# Nanobody variants against the hydrogenase maturation factor HypA

The target was HypA from Betaproteobacteria.

Target sequence: MHEMSLAEGVRSIVEDTARNHGASRVEAVVLEIGDLAAVEVESLRFCLDVVLKDSVADGATVSIERVPGTGWCLRCAETVAIAQRYDACPRCGGYQVQPTGGTEMRVKEMALASGEPTPEKES

Starting nanobody (both chains numbered sequentially, without an antibody scheme): QVQLQESGGGLVQAGGSLRLSCAASGRTLSDYAMGWFRKAPGKEREFVAAILSSGRFTYYADSVKGRFAFSRDNAKNTVYLQMNSLKPEDTAVYYCVATDFFFGRVYKPEDWDYWGQGTQVTVSS

Here is the predicted structure of the unmutated complex.
């Protein structure tokens, strides 16, 4: 459900972007998925395969970049690494840690195919 | 705002090699799609190569495929264009380019936000 909804959002962005540029195909899509976003990457890939079929991104290469989890510890007054959204601060053991990175769920980049003919080889 | 500085241009004989460098200041290059364009006298700016911010998608103009290699050194905040088997037709000013949310066509100059000052490459026959 979560991964399917995310995949459907990706398709919407891809189609809107292609339309705005007058492009009929997408070659590459780069997603940014944070470690704190509660996204199963393999499930997301499956959902994307299903959702992008017959779209302008059918056959596009999709890359998923992971972003490490970070949070601001109120007690330590510093940024610490966290693996999950509700983890304790690894320095002090307290739970007053506000996520500061690793919550990303977005389309980061997109390379559109040329609407122009591919240059011919020398005969 | 990122600032780009090219270096490594010069005069080289046909068949020779050069390595261009593009160093960034103000921002980390790993957050940017990066590319190279070139402009020869009397010609429009021509796409040479690009690498998306992930580092997983690399593009080359057909005229340079197999001769040029684009690479990134995140520790030095620098990208490189290794140019081998150079030809007189490669003579141009080479520009490093970047944009932080690339949504477009790599070979269109209009889709790149930031441009360096350029470095001259001259290939003698």
């Amino acid at each position: 459900m979560h991964e399917m909804s995310l995949a459907e959002g990706v398709r919407s962005i891809v189609e809107d972007t292609a339309r705005n540029h007058g492009a009929s195909r997408v070659e590459a899509v780069v997603l940014e998925i944070g470690d704190l976003a509660a996204v199963e990457v393999e499930s997301l890939r499956f959902c994307l395969d299903v959702v992008l079929k017959d779209s302008v991104a059918d056959g596009a290469t999709v890359s998923i970049e992971r972003v490490p989890g970070t949070g601001w510890c109120l007690r330590c007054a510093e940024t610490v690494a966290i693996a999950q959204r509700y983890d304790a601060c690894p320095r002090c053991g307290g739970y007053q840690v506000q996520p500061t990175g690793g919550t990303e769920m977005r389309v980061k980049e997109m390379a559109l195919a040329s609407g122009e003919p591919t240059p011919e080889k020398e005969s | 705002q990122v600032q780009l500085q090219e270096s490594g241009g010069g005069l080289v004989q046909a068949g020779g090699s050069l390595r261009l460098s593009c160093a960034a200041s103000g921002r980390t290059l790993s957050d940017y799609a990066m590319g190279w364009f070139r402009k020869a006298p009397g010609k429009e700016r021509e796409f040479v190569a690009a690498i998306l911010s992930s580092g997983r998608f690399t593009y080359y103009a057909d005229s340079v495929k197999g001769r040029f290699a684009f690479s990134r050194d995140n520790a030095k905040n620098t990208v490189y264009l290794q140019m081998n088997s150079l030809k007189p037709e490669d003579t141009a000013v080479y520009y490093c380019v970047a944009t932080d949310f690339f949504f477009g066509r790599v070979y269109k100059p209009e889709d790149w936000d930031y441009w360096g000052q350029g470095t001259q490459v001259t290939v003698s026959s």

All structures and binding outcomes below are computational predictions, not experimental measurements.

## 1. F57→L and F102→K

Mutating the nanobody's F57→L in CDR2 and F102→K in CDR3 reduced predicted binding. F57 had rested on target strand residues A28, V30, T61 and S63, while F102 lay against target E109 and paired backbones with M110. The variant could not be placed reliably, and the loss of either ring may have been responsible.

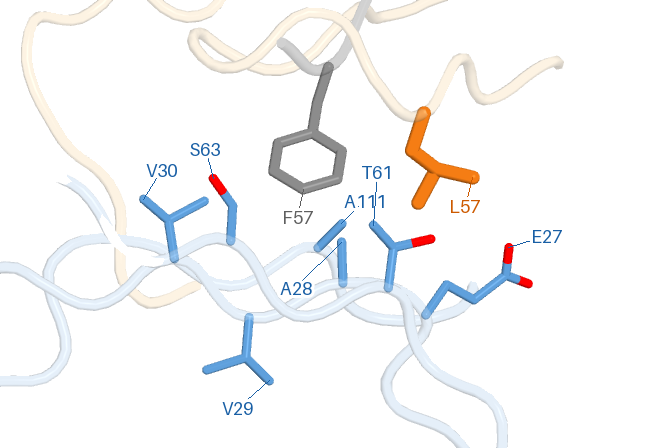
F57→L near target A28, V30, T61 and S63, with the old side chain gray, the new one orange and target residues blue. The close-ups each come from a single predicted structure, whose polar contacts are dashed; only those that persist from model to model count as bonds in the text.

## 2. F103→Y

With F103→Y in CDR3, predicted binding fell. The phenylalanine had sat between target helix residue T17 and strand residues V107 to M110, its backbone hydrogen-bonded to H21. Tyrosine adds a hydroxyl that needs room and a polar partner, but the complex was too uncertain to show whether it found either.

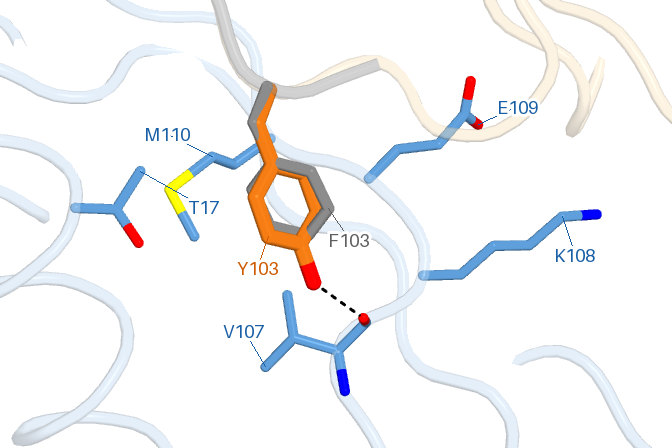
F103→Y with target T17 and V107 to M110.

## 3. L52→Y and S54→L

The CDR2 mutations L52→Y and S54→L lowered predicted binding. L52 had only grazed target A28, E109 and A111, whereas S54 contacted V30 and E65 and hydrogen-bonded to the latter through its backbone. Both replacements were bulkier and may have crowded the site, although no dependable structure emerged.

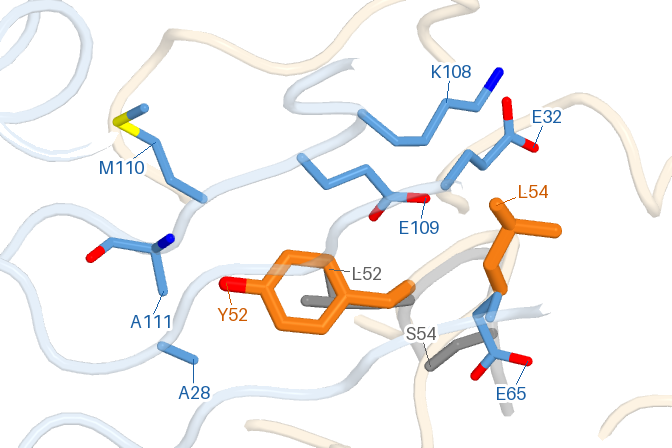
L52→Y and S54→L near target A28, E65, E109 and A111.

## 4. L52→V

Predicted binding was reduced by L52→V alone, and the nanobody's position became uncertain. The leucine's light contacts with target A28, E109 and A111 offered little explanation. Valine is shorter and branches nearer the backbone, so it may have lost reach or altered the loop.

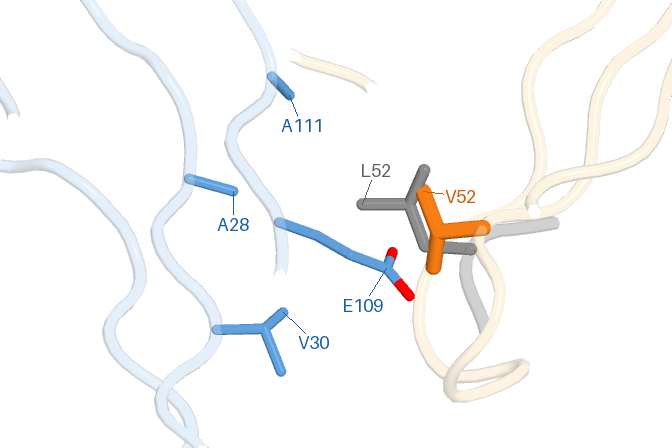
L52→V with target A28, V30, E109 and A111.

## 5. F103→Y and R105→K

Combining F103→Y with R105→K in CDR3 weakened predicted binding and gave no reliable complex. R105 had lain against target L112 and hydrogen-bonded to the backbone of H21 and A113. Lysine keeps the charge but bridges acceptors less readily. Since the tyrosine alone had also lowered the prediction, the lysine's effect remained unknown.

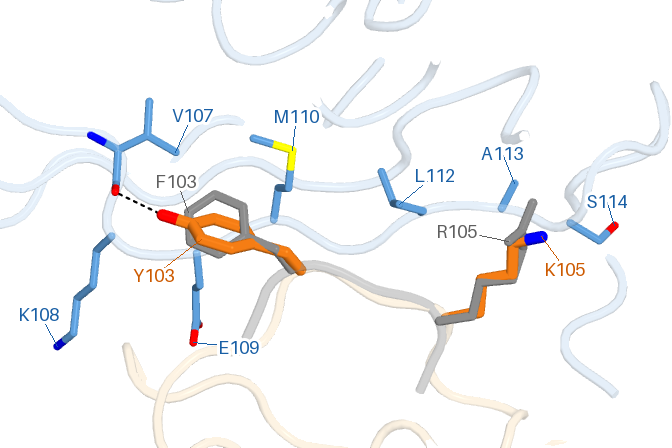
F103→Y and R105→K near target V107 to M110, L112 and A113.

## 6. L52→H and F57→L

The variant carrying L52→H and F57→L showed reduced predicted binding. It placed a polar ring where leucine had brushed target A28, E109 and A111, and shrank the side chain covering A28, V30, T61 and S63. Less hydrophobic coverage was a plausible cause, but the binding mode was unresolved.

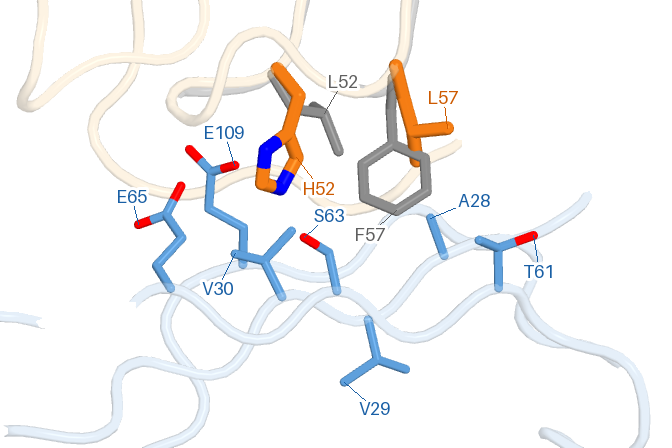
L52→H and F57→L laid onto the parent's pose, near target A28, V30, T61, S63 and E109.

## 7. S54→D and R56→A

Together, S54→D and R56→A in CDR2 improved predicted binding. D54 lost the serine's contact with target V30 but hydrogen-bonded to S63 and kept the backbone bond to E65, despite their like charges. Position 56 remained peripheral, and the backbone of nanobody A33 gained a hydrogen bond to target E109. The new bonds may have outweighed the repulsion, though neither mutation could be credited alone. This variant became the parent sequence.

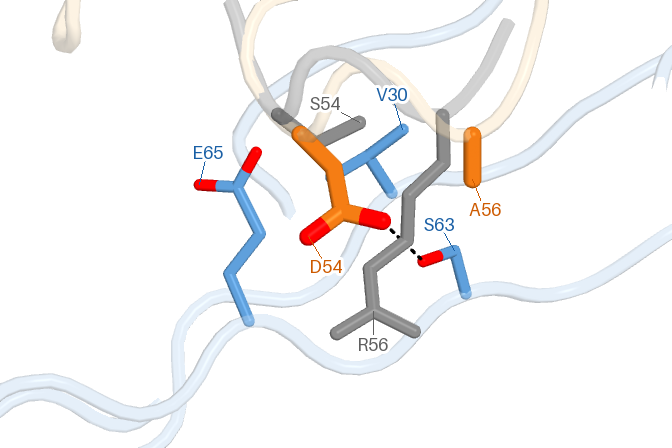
S54→D and R56→A with target V30, S63 and E65.

## 8. F103→Y

On the new parent sequence, F103→Y greatly reduced predicted binding. The tyrosine hydrogen-bonded to the backbone of target V107 but lost the phenylalanine's packing against K108 and M110. Although nanobody S53 gained contact with target V30, the hydrogen bonds from nanobody A33 and D54 disappeared. Accommodating the hydroxyl seemed to have shifted the other loops.

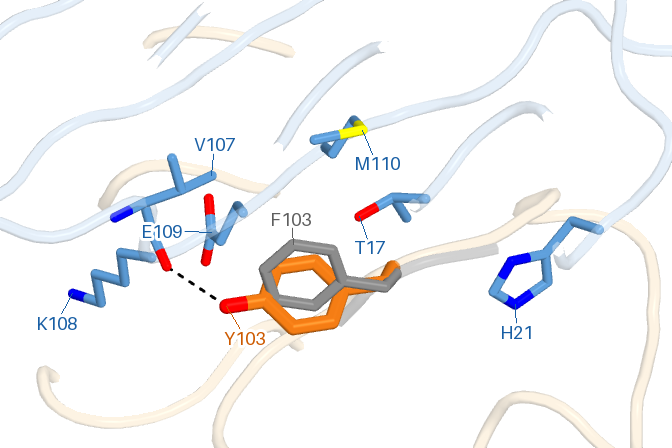
F103→Y with target T17, H21 and V107 to M110.

## 9. D54→Q and F101→W

Predicted binding declined with D54→Q in CDR2 and F101→W in CDR3. Glutamine removed the charge conflict with target E65 but lost the hydrogen bonds to S63 and E65. Tryptophan lay on target R106 and K108 as phenylalanine had, and nanobody F102 gained packing against target E109. The contacts pointed toward position 54, without isolating it.

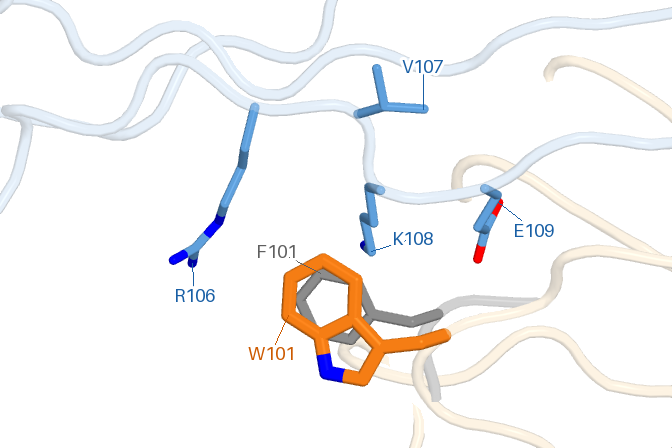
F101→W with target R106 to E109.

## 10. F57→Y and G104→A

F57→Y with G104→A in CDR3 caused a large drop in predicted binding and left no credible complex. G104 had paired its backbone with target M110 and L112, a close approach that even a methyl group might obstruct. The hydroxyl added at position 57, near target A28 and V30, could also have contributed.

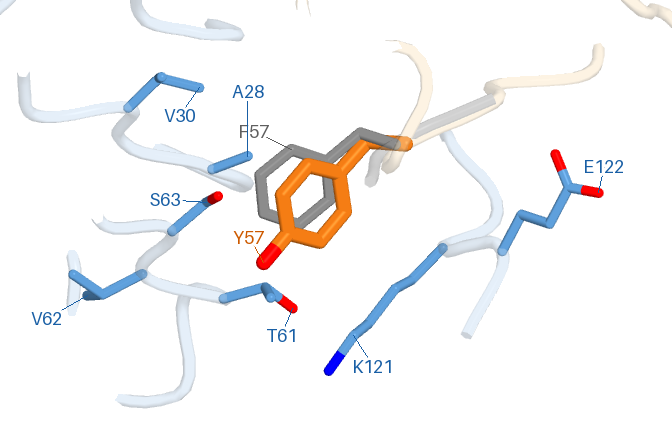
F57→Y near target A28, V30, T61 and S63.

## 11. Y59→E and G104→R

With Y59→E in CDR2 and G104→R, predicted binding was sharply reduced and the nanobody could not be positioned with confidence. Y59 had contacted target P119, which glutamate would cover poorly. Arginine put a long side chain at the backbone pairing with target M110 and L112, again suggesting a need for glycine, though G104 was never mutated alone.

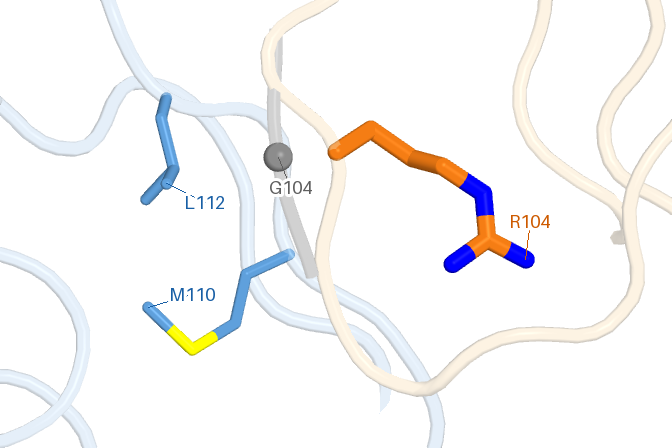
G104→R with target M110 and L112.

## 12. D54→L and F57→P

The pair D54→L and F57→P left predicted binding essentially unchanged. Leucine exchanged the aspartate's hydrogen bonds and charge conflict for packing on target V30, S63 and E65, while proline kept only the contact with A28. L54 apparently covered some of the surface that F57 vacated. The parent sequence was retained.

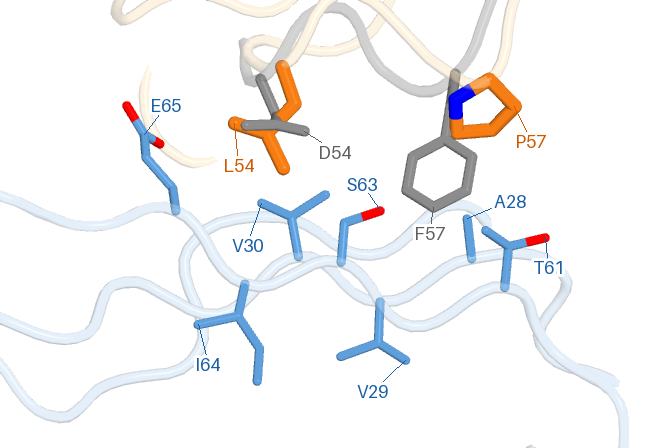
D54→L and F57→P near target A28, V30, S63 and E65.

## 13. S53→G and Y107→A

Predicted binding improved with S53→G in CDR2 and Y107→A in CDR3. Glycine gave up the serine's side-chain hydrogen bonds to target E65 and E109 but kept the backbone bond to E109. Alanine abandoned the tyrosine's contacts with target S114 and E116, and nanobody D54 lost its bond to S63.

In exchange, the backbone of nanobody S30 bonded to target K108, and nanobody A33 and F102 settled against E109. One or both smaller side chains may have allowed a closer fit along this strand. Both mutations entered the parent sequence.

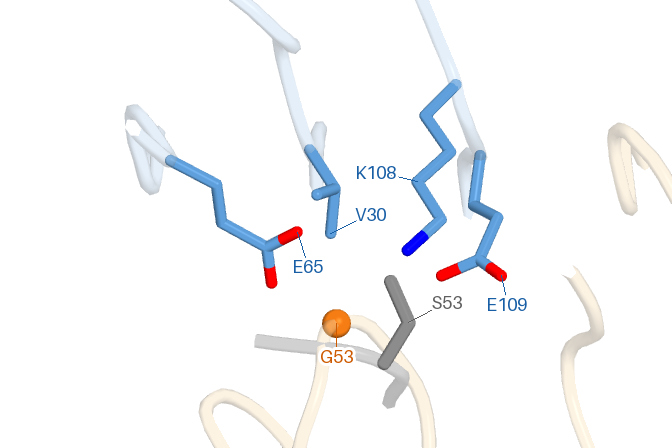
S53→G with target V30, E65, K108 and E109.

## 14. Y59→L and F103→Y

Y59→L combined with F103→Y made no appreciable difference to predicted binding. Y103 kept the packing on target T17, V107, E109 and M110 and bonded to the V107 backbone, but lost the bond to H21. Leucine gave up Y59's faint contacts with target E27, A28, A111 and E120, and nanobody F102 no longer packed against E109. Gains and losses may have cancelled, and neither mutation was kept.

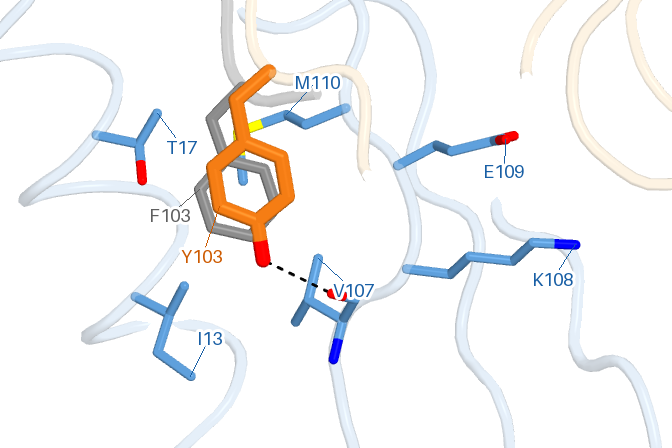
F103→Y with target I13, T17 and V107 to M110.

## 15. D111→Y

The CDR3 mutation D111→Y reduced predicted binding. Where aspartate had scarcely reached target H21, tyrosine stacked against it and formed a hydrogen bond. However, nanobody F103 lost its own bond to H21, and nanobody A33 and F102 lost their packing on target E109. The new peripheral contact apparently came at the expense of central ones.

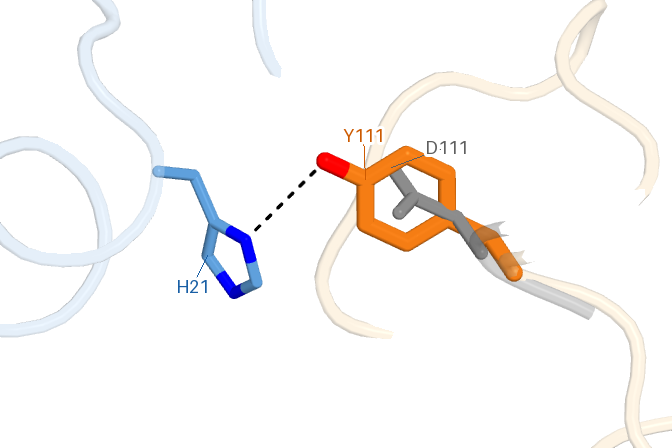
D111→Y with target H21.

## 16. L52→V and F57→D

A steep reduction in predicted binding followed L52→V and F57→D, with no trustworthy structure. In this parent sequence, L52 rested firmly on target E109 and A111, which valine might not reach. Aspartate replaced the ring over target A28 and V30 with a charge that would be costly to bury.

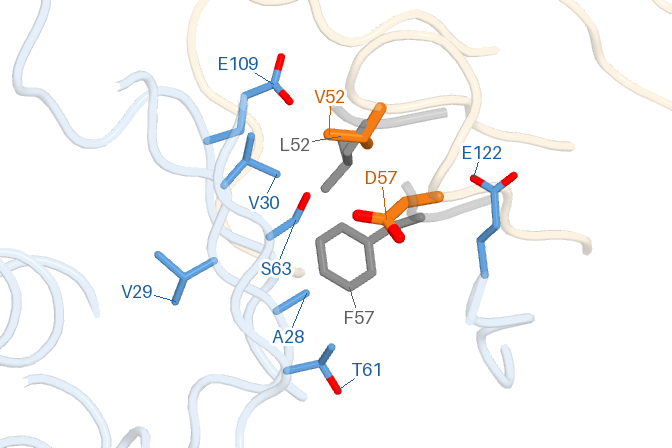
L52→V and F57→D laid onto the parent's pose, near target A28, V30, T61, S63 and E109.

## 17. F103→Y

Introduced alone into the current parent sequence, F103→Y improved predicted binding and was carried forward. The tyrosine preserved the packing on target T17, V107, E109 and M110 and the backbone bond to H21, while also reaching I13 and hydrogen-bonding to the V107 backbone.

This variant differed from variant 8 only by S53→G and Y107→A, suggesting that one or both let the hydroxyl fit without disturbing other contacts. Comparison with variant 14 indicated that Y59→L had offset the benefit there.

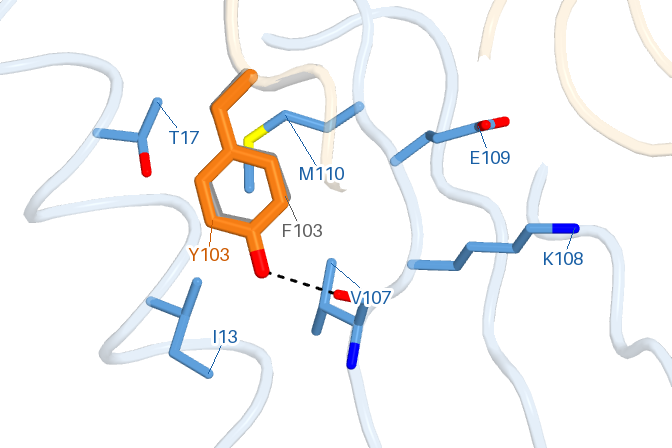
F103→Y with target I13, T17 and V107 to M110.

## 18. F101→Y and F102→S

F101→Y together with F102→S strongly reduced predicted binding, leaving the complex ill defined. F101 had lain along target R106 and K108, and F102 had covered E109 while pairing backbones with M110. Serine removed a whole ring and was the likelier cause, but the mutations were not separated.

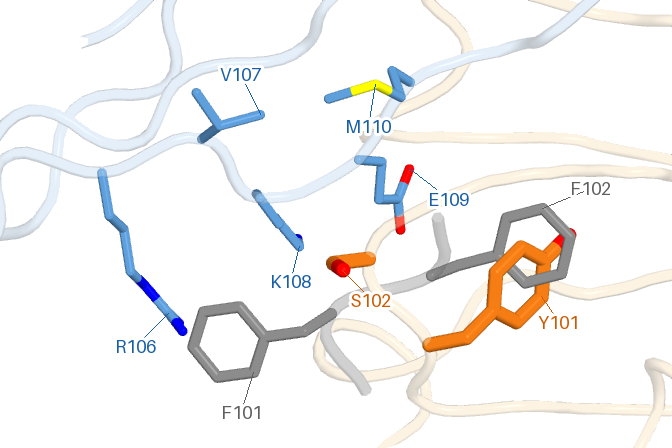
F101→Y and F102→S with target R106 to M110.

## Final design and the preferences of HypA

The best design was variant 17, carrying S53→G, S54→D, R56→A, F103→Y and Y107→A. Its interface was modelled with confidence, and its predicted binding was greatly improved over the starting nanobody.

Final sequence: QVQLQESGGGLVQAGGSLRLSCAASGRTLSDYAMGWFRKAPGKEREFVAAILGDGAFTYYADSVKGRFAFSRDNAKNTVYLQMNSLKPEDTAVYYCVATDFFYGRVAKPEDWDYWGQGTQVTVSS

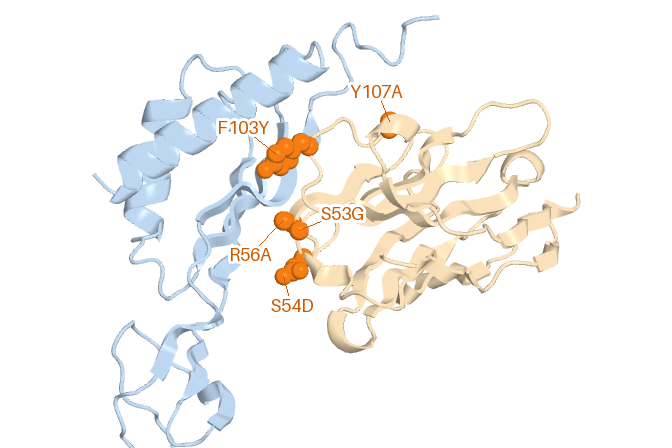
The final complex, with HypA pale blue, the nanobody pale orange and side chains that differ from the start as orange spheres.

The predictions favored a binder that followed the target strand from R106 to L112 with backbone hydrogen bonds, supplied by nanobody S30, A33, G53, F102 and G104. Aromatic rings at nanobody 101 and 102 covered the long side chains of target R106, K108 and E109. A ring at 103 filled the space between helix and strand, with tyrosine preferred only once G53 and A107 were present. Nanobody G104 allowed a close approach, and R105 linked target H21 and L112.

In CDR2, the predictions favored leucine at 52, tyrosine at 59 and hydrophobic cover for target A28 and V30, provided by F57 or shared between L54 and P57. Small residues at 53, 56 and 107 and aspartate at 54 were favored, though only as parts of paired mutations.

Valine at nanobody 52 and tyrosine at 111 were individually disfavored. Paired mutations also argued against any side chain at 104, a charge at 57 and loss of the ring at 102. Overall, the predictions favored new contacts that left the fit along the target strand intact.